Nanobody variants against the ribonuclease VapC

The target is VapC from Pseudomonadota, a ribonuclease of the kind found in bacterial toxin-antitoxin systems. The site is a mostly helical surface with short connecting loops, mixing hydrophobic side chains, exposed backbone and charged residues. Structures and outcomes here are all computed, so every statement about binding is a prediction and not a measurement.

Target sequence: MNWLLDSNILIDYLNGIGPAADVIGKAEATSISRVTWIEVLVGAESPEQTKSLSAWLARFTIIEIDAAIAERAIELRRSRRLRLPDLLIWASAQVHGLILVSRNTRDFPADQPGIHVPYRIRRS

Starting nanobody: DVQLVESGGGLVQAGGSLRVSCAASGRTFGLSGVGWFRQAPGKEREFVAAIFLFADNTYYADSVKGRFTISRDSAKNTVYLQMNSLKPEDTAVYYCAARGLSNAGYFYRDDGYDYWGQGTQVTVSS

Predicted structure:
């Protein structure tokens, strides 16, 4: 199954969240949006860390934002109250026929087609 | 290609404090986390604390929560374990361990780490 990982899965992995490591360790063919690439790299503290994280991110297929994705994100905006980065990530998954993997059910409801919630982090 | 050297161990009275350090050298920019483990004579090595380097997220074994603090100084490639309110049962060799970005193992297990130091002795006397 071809997955597109939301940013929170990668950030959880980088923060030592065990279920995120299971997700990434089991995935054979996974993609991320260029938006996710940006969101991970803005967390880097130095040019050296940026280089190391970039090299690690190269293990994923990176999906660029093209006109088809942009148009789909505009359509999603009409029916969803989401921030632009989330719209672009979801649109990327839809245009490429990928399963969007995210732990955040507020932004990406588990009952929607093409969404997979692999774990939850309890807050309450 | 990563080398870890622990330092700062020694003898301390119960209730006292000690800070151990883990200096990393070599290809350190590809590391995702550093952990501390300890091994008392006749016992299995056990997890103590870990820090993940992306956002300094930290984890502790229940036996040390509230007494030990893990931190780092990225400029020195050094991770510290501040040990307060020390007890005789904290007596052990303390090992530093590091993991690369591609290691998907659990941070509380030995196999979650790719590189290990030689250890530093901490002895807590009554």
């Amino acid at each position: 199954m071809n997955w597109l990982l939301d940013s929170n899965i990668l950030i959880d992995y980088l923060n030592g969240i065990g279920p995120a490591a299971d997700v990434i360790g089991k995935a054979e063919a996974t993609s991320i949006s260029r938006v996710t690439w940006i969101e991970v790299l803005v967390g880097a503290e130095s040019p050296e860390q940026t280089k190391s994280l970039s090299a690690w991110l190269a293990r994923f297929t990176i999906i660029e934002i093209d006109a088809a994705i942009a148009e789909r994100a505009i359509e999603l905006r009409r029916s969803r109250r989401l921030r632009l980065p989330d719209l672009l990530i979801w649109a990327s998954a839809q245009v490429h026929g990928l399963i969007l993997v995210s732990r955040n059910t507020r932004d990406f409801p588990a009952d929607q087609p093409g969404i997979h919630v692999p774990y939850r982090i309890r807050r309450s | 290609d990563v080398q870890l050297v622990e330092s700062g161990g020694g003898l301390v009275q119960a209730g006292g404090s000690l800070r151990v350090s883990c200096a990393a050298s070599g290809r350190t920019f590809g590391l995702s986390g550093v952990g501390w483990f300890r091994q008392a004579p006749g016992k299995e090595r056990e997890f103590v604390a870990a820090i993940f380097l992306f956002a300094d997220n930290t984890y502790y074994a229940d036996s040390v929560k509230g007494r030990f603090t893990i931190s780092r100084d990225s400029a020195k490639n050094t991770v510290y374990l501040q040990m307060n309110s020390l007890k005789p049962e904290d007596t052990a060799v303390y090992y530093c361990a590091a993991r690369g970005l591609s290691n998907a193992g659990y941070f509380y297990r030995d196999d979650g780490y790719d590189y290990w130091g030689q250890g530093t002795q901490v002895t807590v006397s009554s």

Numbering is sequential along each chain, not an antibody scheme. Target residues are marked as such, and all others are the nanobody's. Each variant is made from and compared with the template, the best design so far.

1. Y59H+Y106H. Y59 in CDR2 hydrogen-bonds to the backbone of target N15 and lies against target G16, while Y106 in CDR3 covers target G18 and D22 and hydrogen-bonds to the latter. The pair is predicted to be tolerated, with no real gain, and the template stays. H59 keeps the backbone bond and H106 still reaches target G18. The other contacts go, as does a backbone bond from L101 to target W56, suggesting that they matter little here.

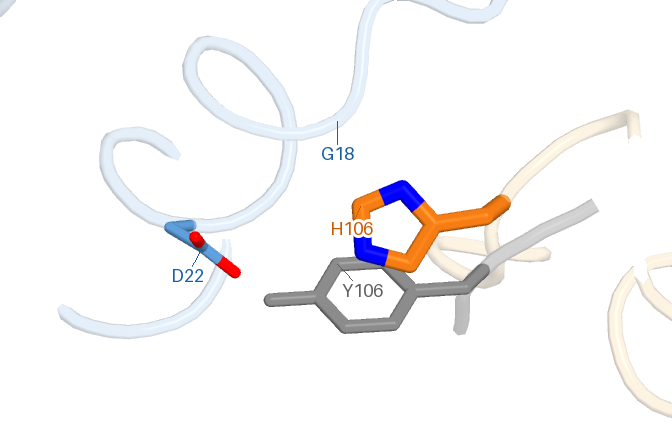
Y106H beside target G18 and D22, with the old side chain gray, the new one orange and target residues blue. Each close-up shows one of several predicted models, with close polar atoms joined by dashes; the text goes by what most predictions agree on, which may be fewer bonds.

2. F29Y+F54N+L101M. F29 in CDR1 rests on target E48 and bonds through its backbone to target S52. F54 in CDR2 sits among target L14, G43 and L53. L101 in CDR3 fits against target S52, L53 and W56, with backbone bonds to target Y13 and W56. The variant is far less likely to bind, by the model, and has no reliable placement. Exchanging a buried ring for a small amide is a plausible cause, though the three replacements cannot be separated.

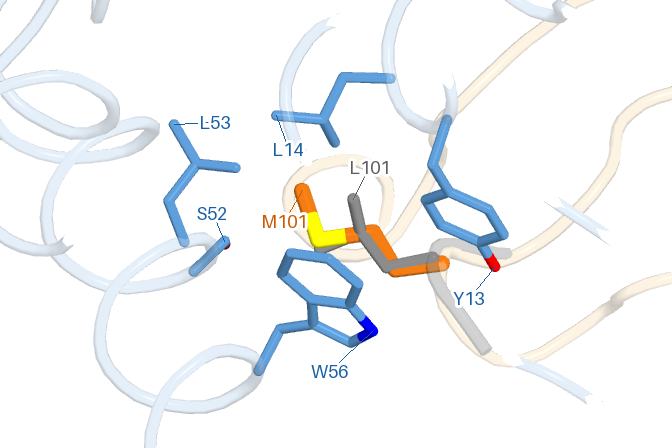
L101M, laid onto the template's pose, near target Y13, L14, S52, L53 and W56.

3. A55N+S102P. A55 in CDR2 grazes target N15, and S102 in CDR3 brushes target Y13 and W56. The change is predicted to be severely damaging, leaving the docking uncertain. Proline removes a backbone NH and restricts the chain directly after L101, which may distort that part of the loop.

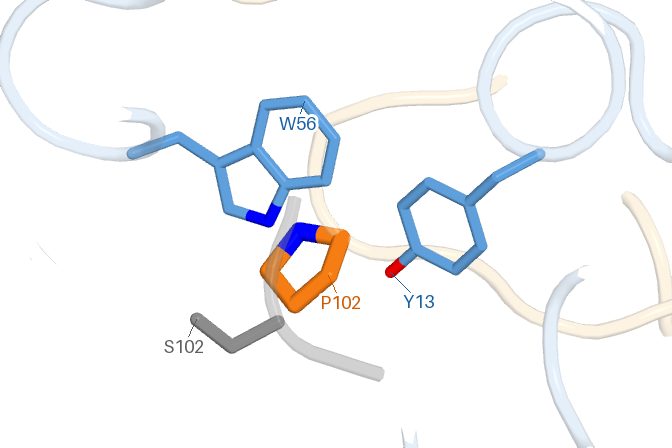
S102P beside target Y13 and W56.

4. L53G+A104I. The nanobody's L53, in CDR2, only skims target Q49, and A104 in CDR3 lies against target A21. The modelled interaction gets much weaker, and no dependable complex forms. A branched isoleucine may not fit where a methyl group did, or glycine may loosen CDR2.

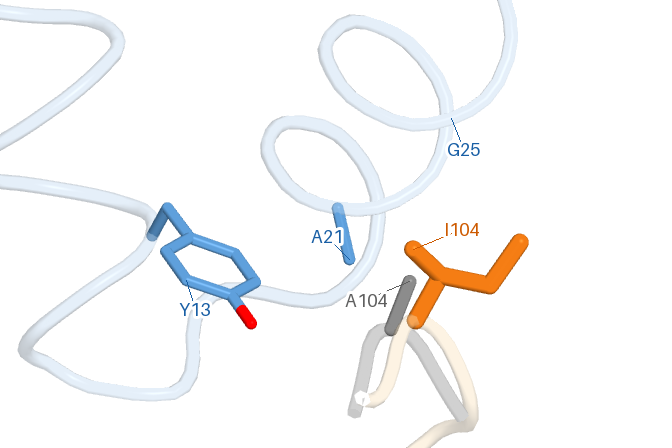
A104I near target Y13, A21 and G25.

5. G30D+F54Y. G30 in CDR1 has faint contact with target S52, and F54 occupies the hollow lined by target L14, G43 and L53. Together the replacements are predicted to be highly advantageous, and the variant becomes the template. D30 hydrogen-bonds to target S52. Y54 retains the ring's packing and adds a hydrogen bond to the backbone of target V40, while N57 loses its bond to the backbone of target N15. The gain probably comes from adding polar partners without giving up hydrophobic burial, with each replacement's share unknown.

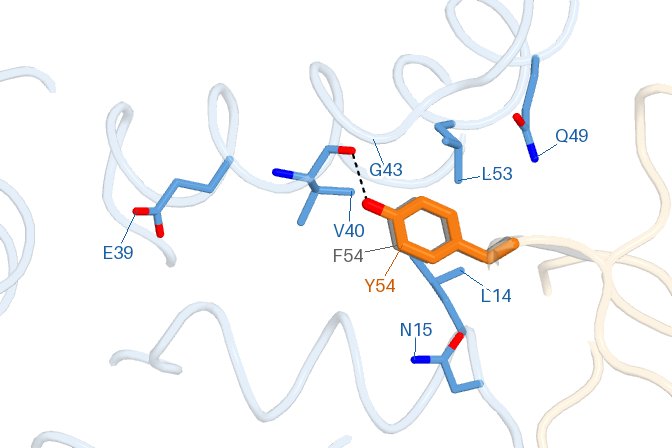
F54Y among target L14, N15, E39, V40, G43, Q49 and L53.

6. F29S+L101D. F29 now contributes a backbone bond to target S52, and L101 still nestles against target S52, L53 and W56. Binding becomes far less likely, by the model, with no trustworthy pose. A carboxylate would be costly to bury against leucine and tryptophan, and serine could also deprive CDR1 of internal support.

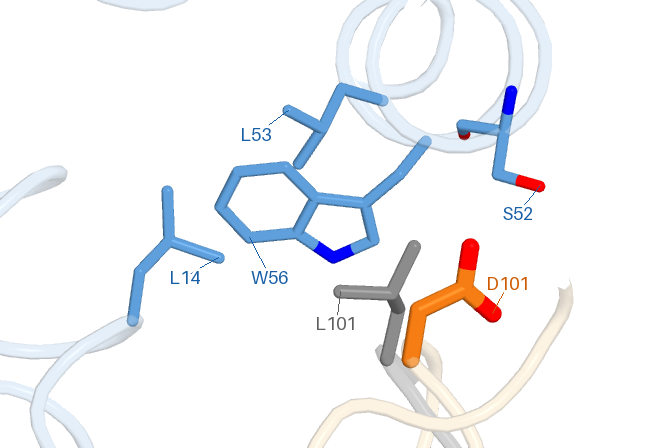
L101D, laid onto the template's pose, near target L14, S52, L53 and W56.

7. A55N+A104G+G112A. A55 lightly meets target N15, A104 lightly meets target Y13 and A21, and G112 in CDR3 has no lasting target contact. The combination is predicted to be very damaging, and the nanobody finds no clear position. Such sparse contacts do not explain this. A change in loop shape might, since glycine allows backbone angles that alanine disfavors.

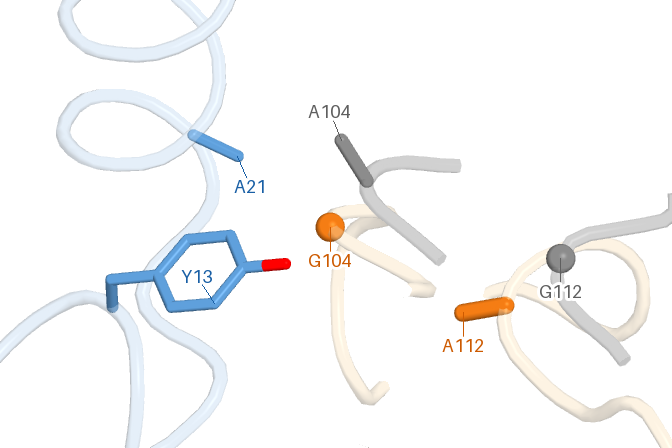
A104G and G112A, with target Y13 and A21.

8. L101Y+N103Y+Y106N. L101 holds the patch around target W56, both it and N103 make backbone bonds to target Y13, and Y106 engages target D22. The modelled interaction weakens sharply. Y101 preserves the leucine's contacts and adds target L14, and Y103 keeps its backbone bond, but N106 no longer holds on to the target. Losing the ring at 106 may be the cost, or two bulky tyrosines may strain the loop.

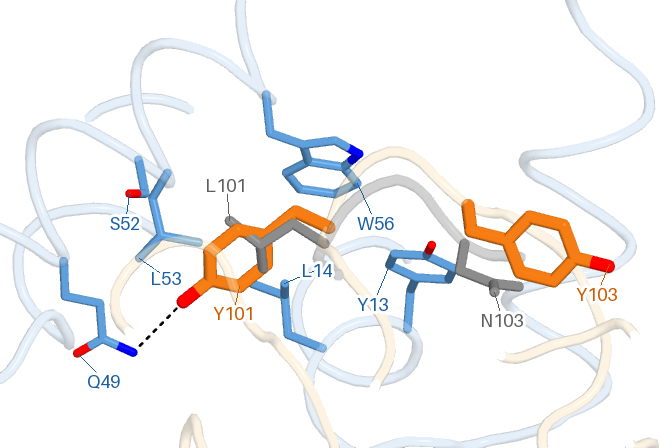
L101Y and N103Y near target Y13, L14, Q49, S52, L53 and W56.

9. L53W+F107Y+R109D. The nanobody's L53 skims target E45 and Q49. In CDR3, F107 grazes target G16 and R109 has no regular partner on the target. This variant is less likely to bind, by the model. W53 remains marginal, D109 stays clear, and Y107 settles on target G16 as Y59 leaves it. Y54 gains target I11, and N57 and Y59 add contacts with target N15. These gains leave the decline unexplained, though reversing a charge to negative could be unfavorable near a site with several acidic residues.

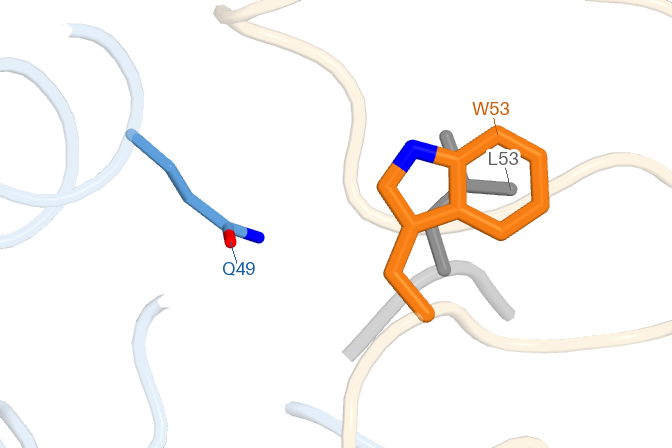
L53W beside target Q49.

10. S32N+S102E+F107P. S32 in CDR1 makes no consistent contact, S102 brushes target Y13 and W56, and F107 grazes target G16. The set is predicted to be advantageous and is carried forward as the template. N32 lies against target L14 and hydrogen-bonds to its backbone, E102 forms a salt bridge with target R59, and P107 stays peripheral. Y54 gains target I11, while L101 loses its backbone bond to target W56. The longer side chains at 32 and 102 seem to reach partners that serine could not, although neither is tested alone.

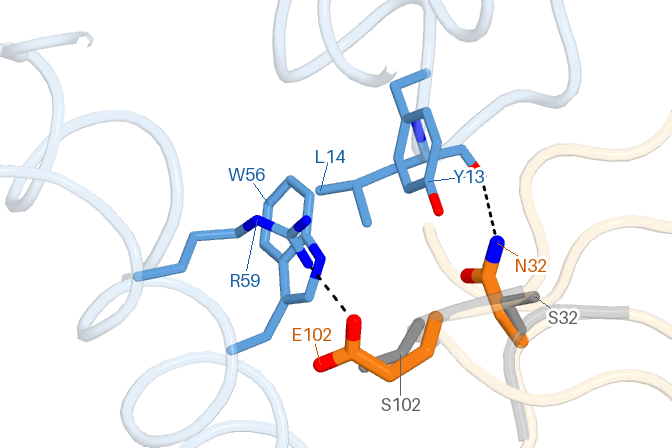
S102E and S32N with target Y13, L14, W56 and R59.

11. L53A+Y106H. The nanobody's L53 sits at the fringe by target E45 and Q49, and Y106 covers target G18 and bonds to target D22. Here the modelled interaction gets much weaker. A53 skims only target Q49, H106 keeps only target G18, and N32 loses its bond to target L14. Y59 gains contacts with target N15 and I17, and L101 regains its bond to target W56. Because Y106H was tolerated in variant 1, suspicion falls on L53A, perhaps through loop support, but the template has changed since then.

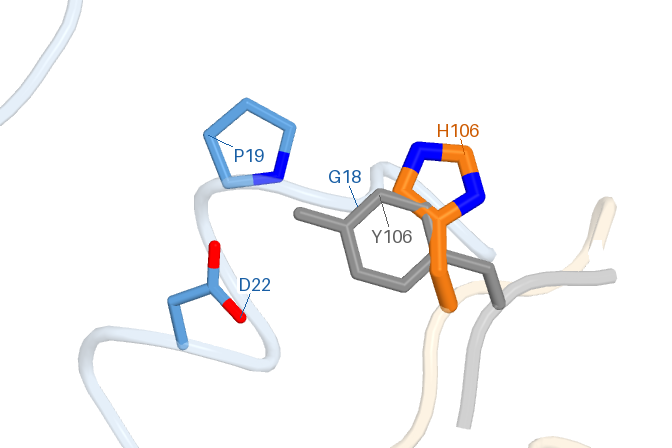
Y106H near target G18, P19 and D22.

12. D30N+N32H+F52I. D30 bonds to target S52, N32 bonds to the backbone of target L14, and F52 in CDR2 spreads over target N15 and G16. The prediction is that these replacements are damaging. H32 keeps the asparagine's contacts, but N30 loses its bond and I52 reaches only target N15. Backbone bonds appear from the nanobody's L53 to target Q49 and from E102 and A104 to target Y13. Meanwhile F29, Y54 and N57 lose contacts with target S52, I11 and N15, respectively. A looser hold on target S52 and less cover over target G16 may outweigh the gains.

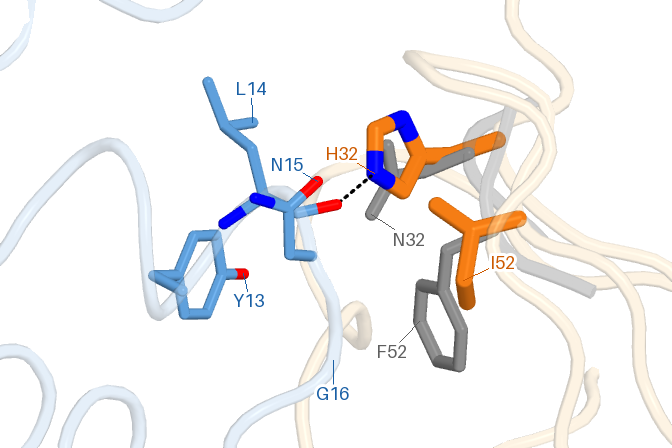
F52I and N32H with target Y13, L14, N15 and G16.

13. Y59W+L101K. Y59 bonds to the backbone of target N15 and G16, and L101 fills the patch at target S52, L53 and W56. By the model, the variant is much less likely to bind, and its orientation is unresolved. Lysine would bring a charge into a largely nonpolar contact, and tryptophan may be unable to reproduce the tyrosine's bonds.

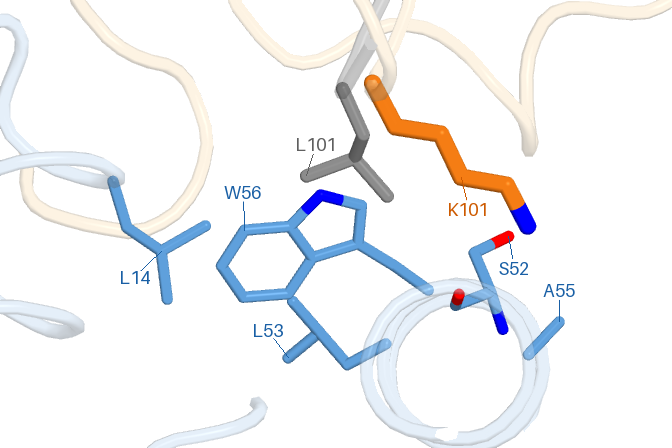
L101K, laid onto the template's pose, near target L14, S52, L53, A55 and W56.

14. L101R+E102D. L101 leans on target L53 and W56, and E102 pairs with target R59. Heavy damage is predicted, again without a credible complex. Arginine probably suits the nonpolar patch no better than the other charged residues, and aspartate, one carbon shorter than glutamate, may fall short of target R59.

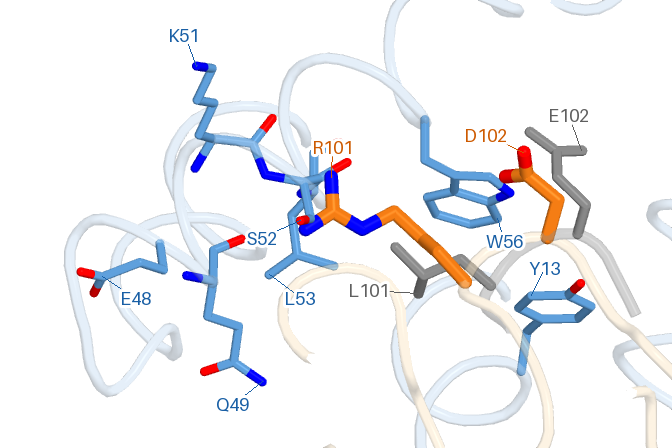
L101R and E102D, laid onto the template's pose, near target Y13, E48, Q49, K51, S52, L53 and W56.

15. A55N+A104G. A55 grazes target N15, and A104 grazes target Y13 and A21. The modelled interaction gets stronger, making this the template. Both new residues remain light contacts, but the backbone bond to target Y13 passes from N103 to E102, and Y106 gains target P19. Glycine may let CDR3 settle differently. The result also points toward S102P and G112A as the trouble in variants 3 and 7, although those used earlier templates.

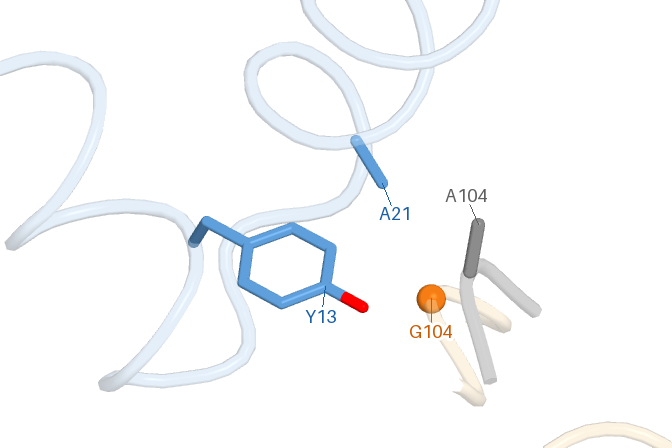
A104G beside target Y13 and A21.

16. V34M+D111N. Neither V34 in CDR1 nor D111 in CDR3 has a persistent contact with the target. The pair is predicted to be strongly damaging, so the template stays. The new residues also make no steady contact, and the interface offers no explanation. Packing within the nanobody or the shape of CDR3 may be disturbed.

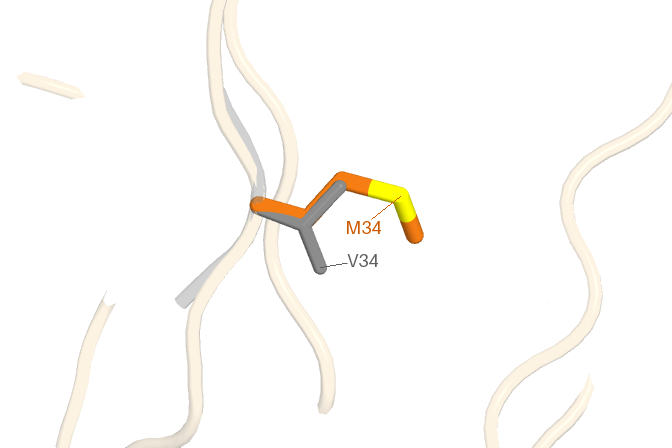
V34M, with no target residue close enough to be drawn.

17. N32D+Y106R. N32 bonds to the backbone of target L14, and Y106 lies over target G18 and P19. This variant is far less likely to bind, by the model, and cannot be placed with confidence. Aspartate lacks the side-chain NH that asparagine or histidine can offer a backbone carbonyl, and flexible arginine may cover the glycine-proline surface less well than a ring.

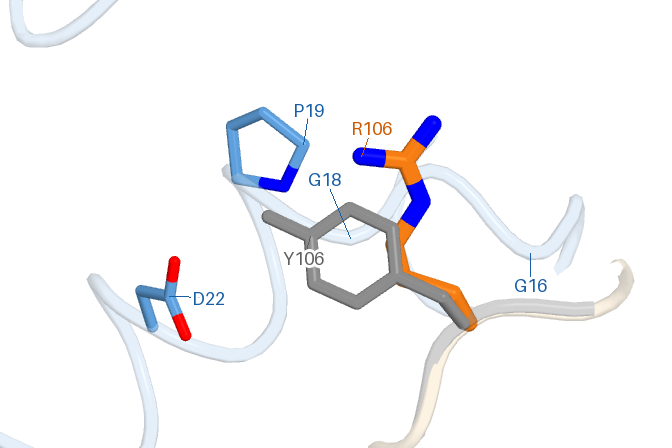
Y106R, laid onto the template's pose, near target G16, G18, P19 and D22.

The best design overall is variant 15, carrying G30D+S32N+F54Y+A55N+S102E+A104G+F107P. It has a confidently modelled interface and is predicted to be far more likely to bind than the start.

Final nanobody: DVQLVESGGGLVQAGGSLRVSCAASGRTFDLNGVGWFRQAPGKEREFVAAIFLYNDNTYYADSVKGRFTISRDSAKNTVYLQMNSLKPEDTAVYYCAARGLENGGYPYRDDGYDYWGQGTQVTVSS

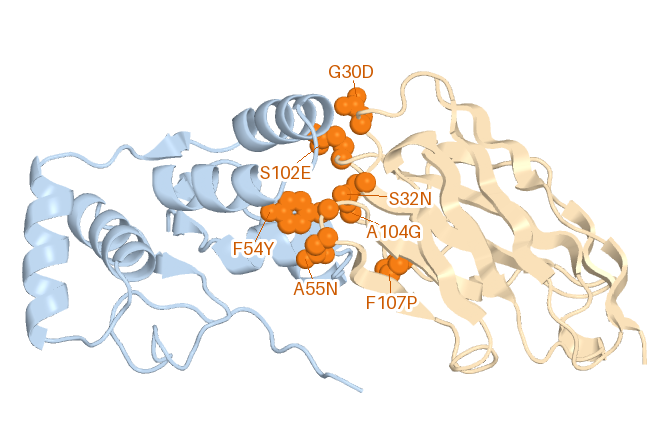
The whole final complex, with the target pale blue, the nanobody pale orange and the side chains that differ from the start as orange spheres.

The predictions favor a hydrophobic center made of two residues: tyrosine at 54, among target I11, L14, V40, G43 and L53 with a bond to the V40 backbone, and leucine at 101, against target S52, L53 and W56. Around it they favor hydrogen bonds to the target's backbone, from N32 to target L14 and from N57 and Y59 to target N15, while the nanobody's own backbone at 101 and 102 bonds to target Y13. Rings at 52 and 106 cover the surfaces at target G16 and G18. At the rim, D30 and the F29 backbone bond to target S52, E102 pairs with target R59, and framework R72 pairs with target E45, which also has the like-charged D56 nearby.

The predictions disfavor variants with a charge at 101, a small polar residue at 54, proline at 102 or bulk at 104. They also counsel care at 34, 53, 111 and 112, which have little or no target contact but may support the loops. All of these replacements come in combinations, so the advice for any single position is an inference.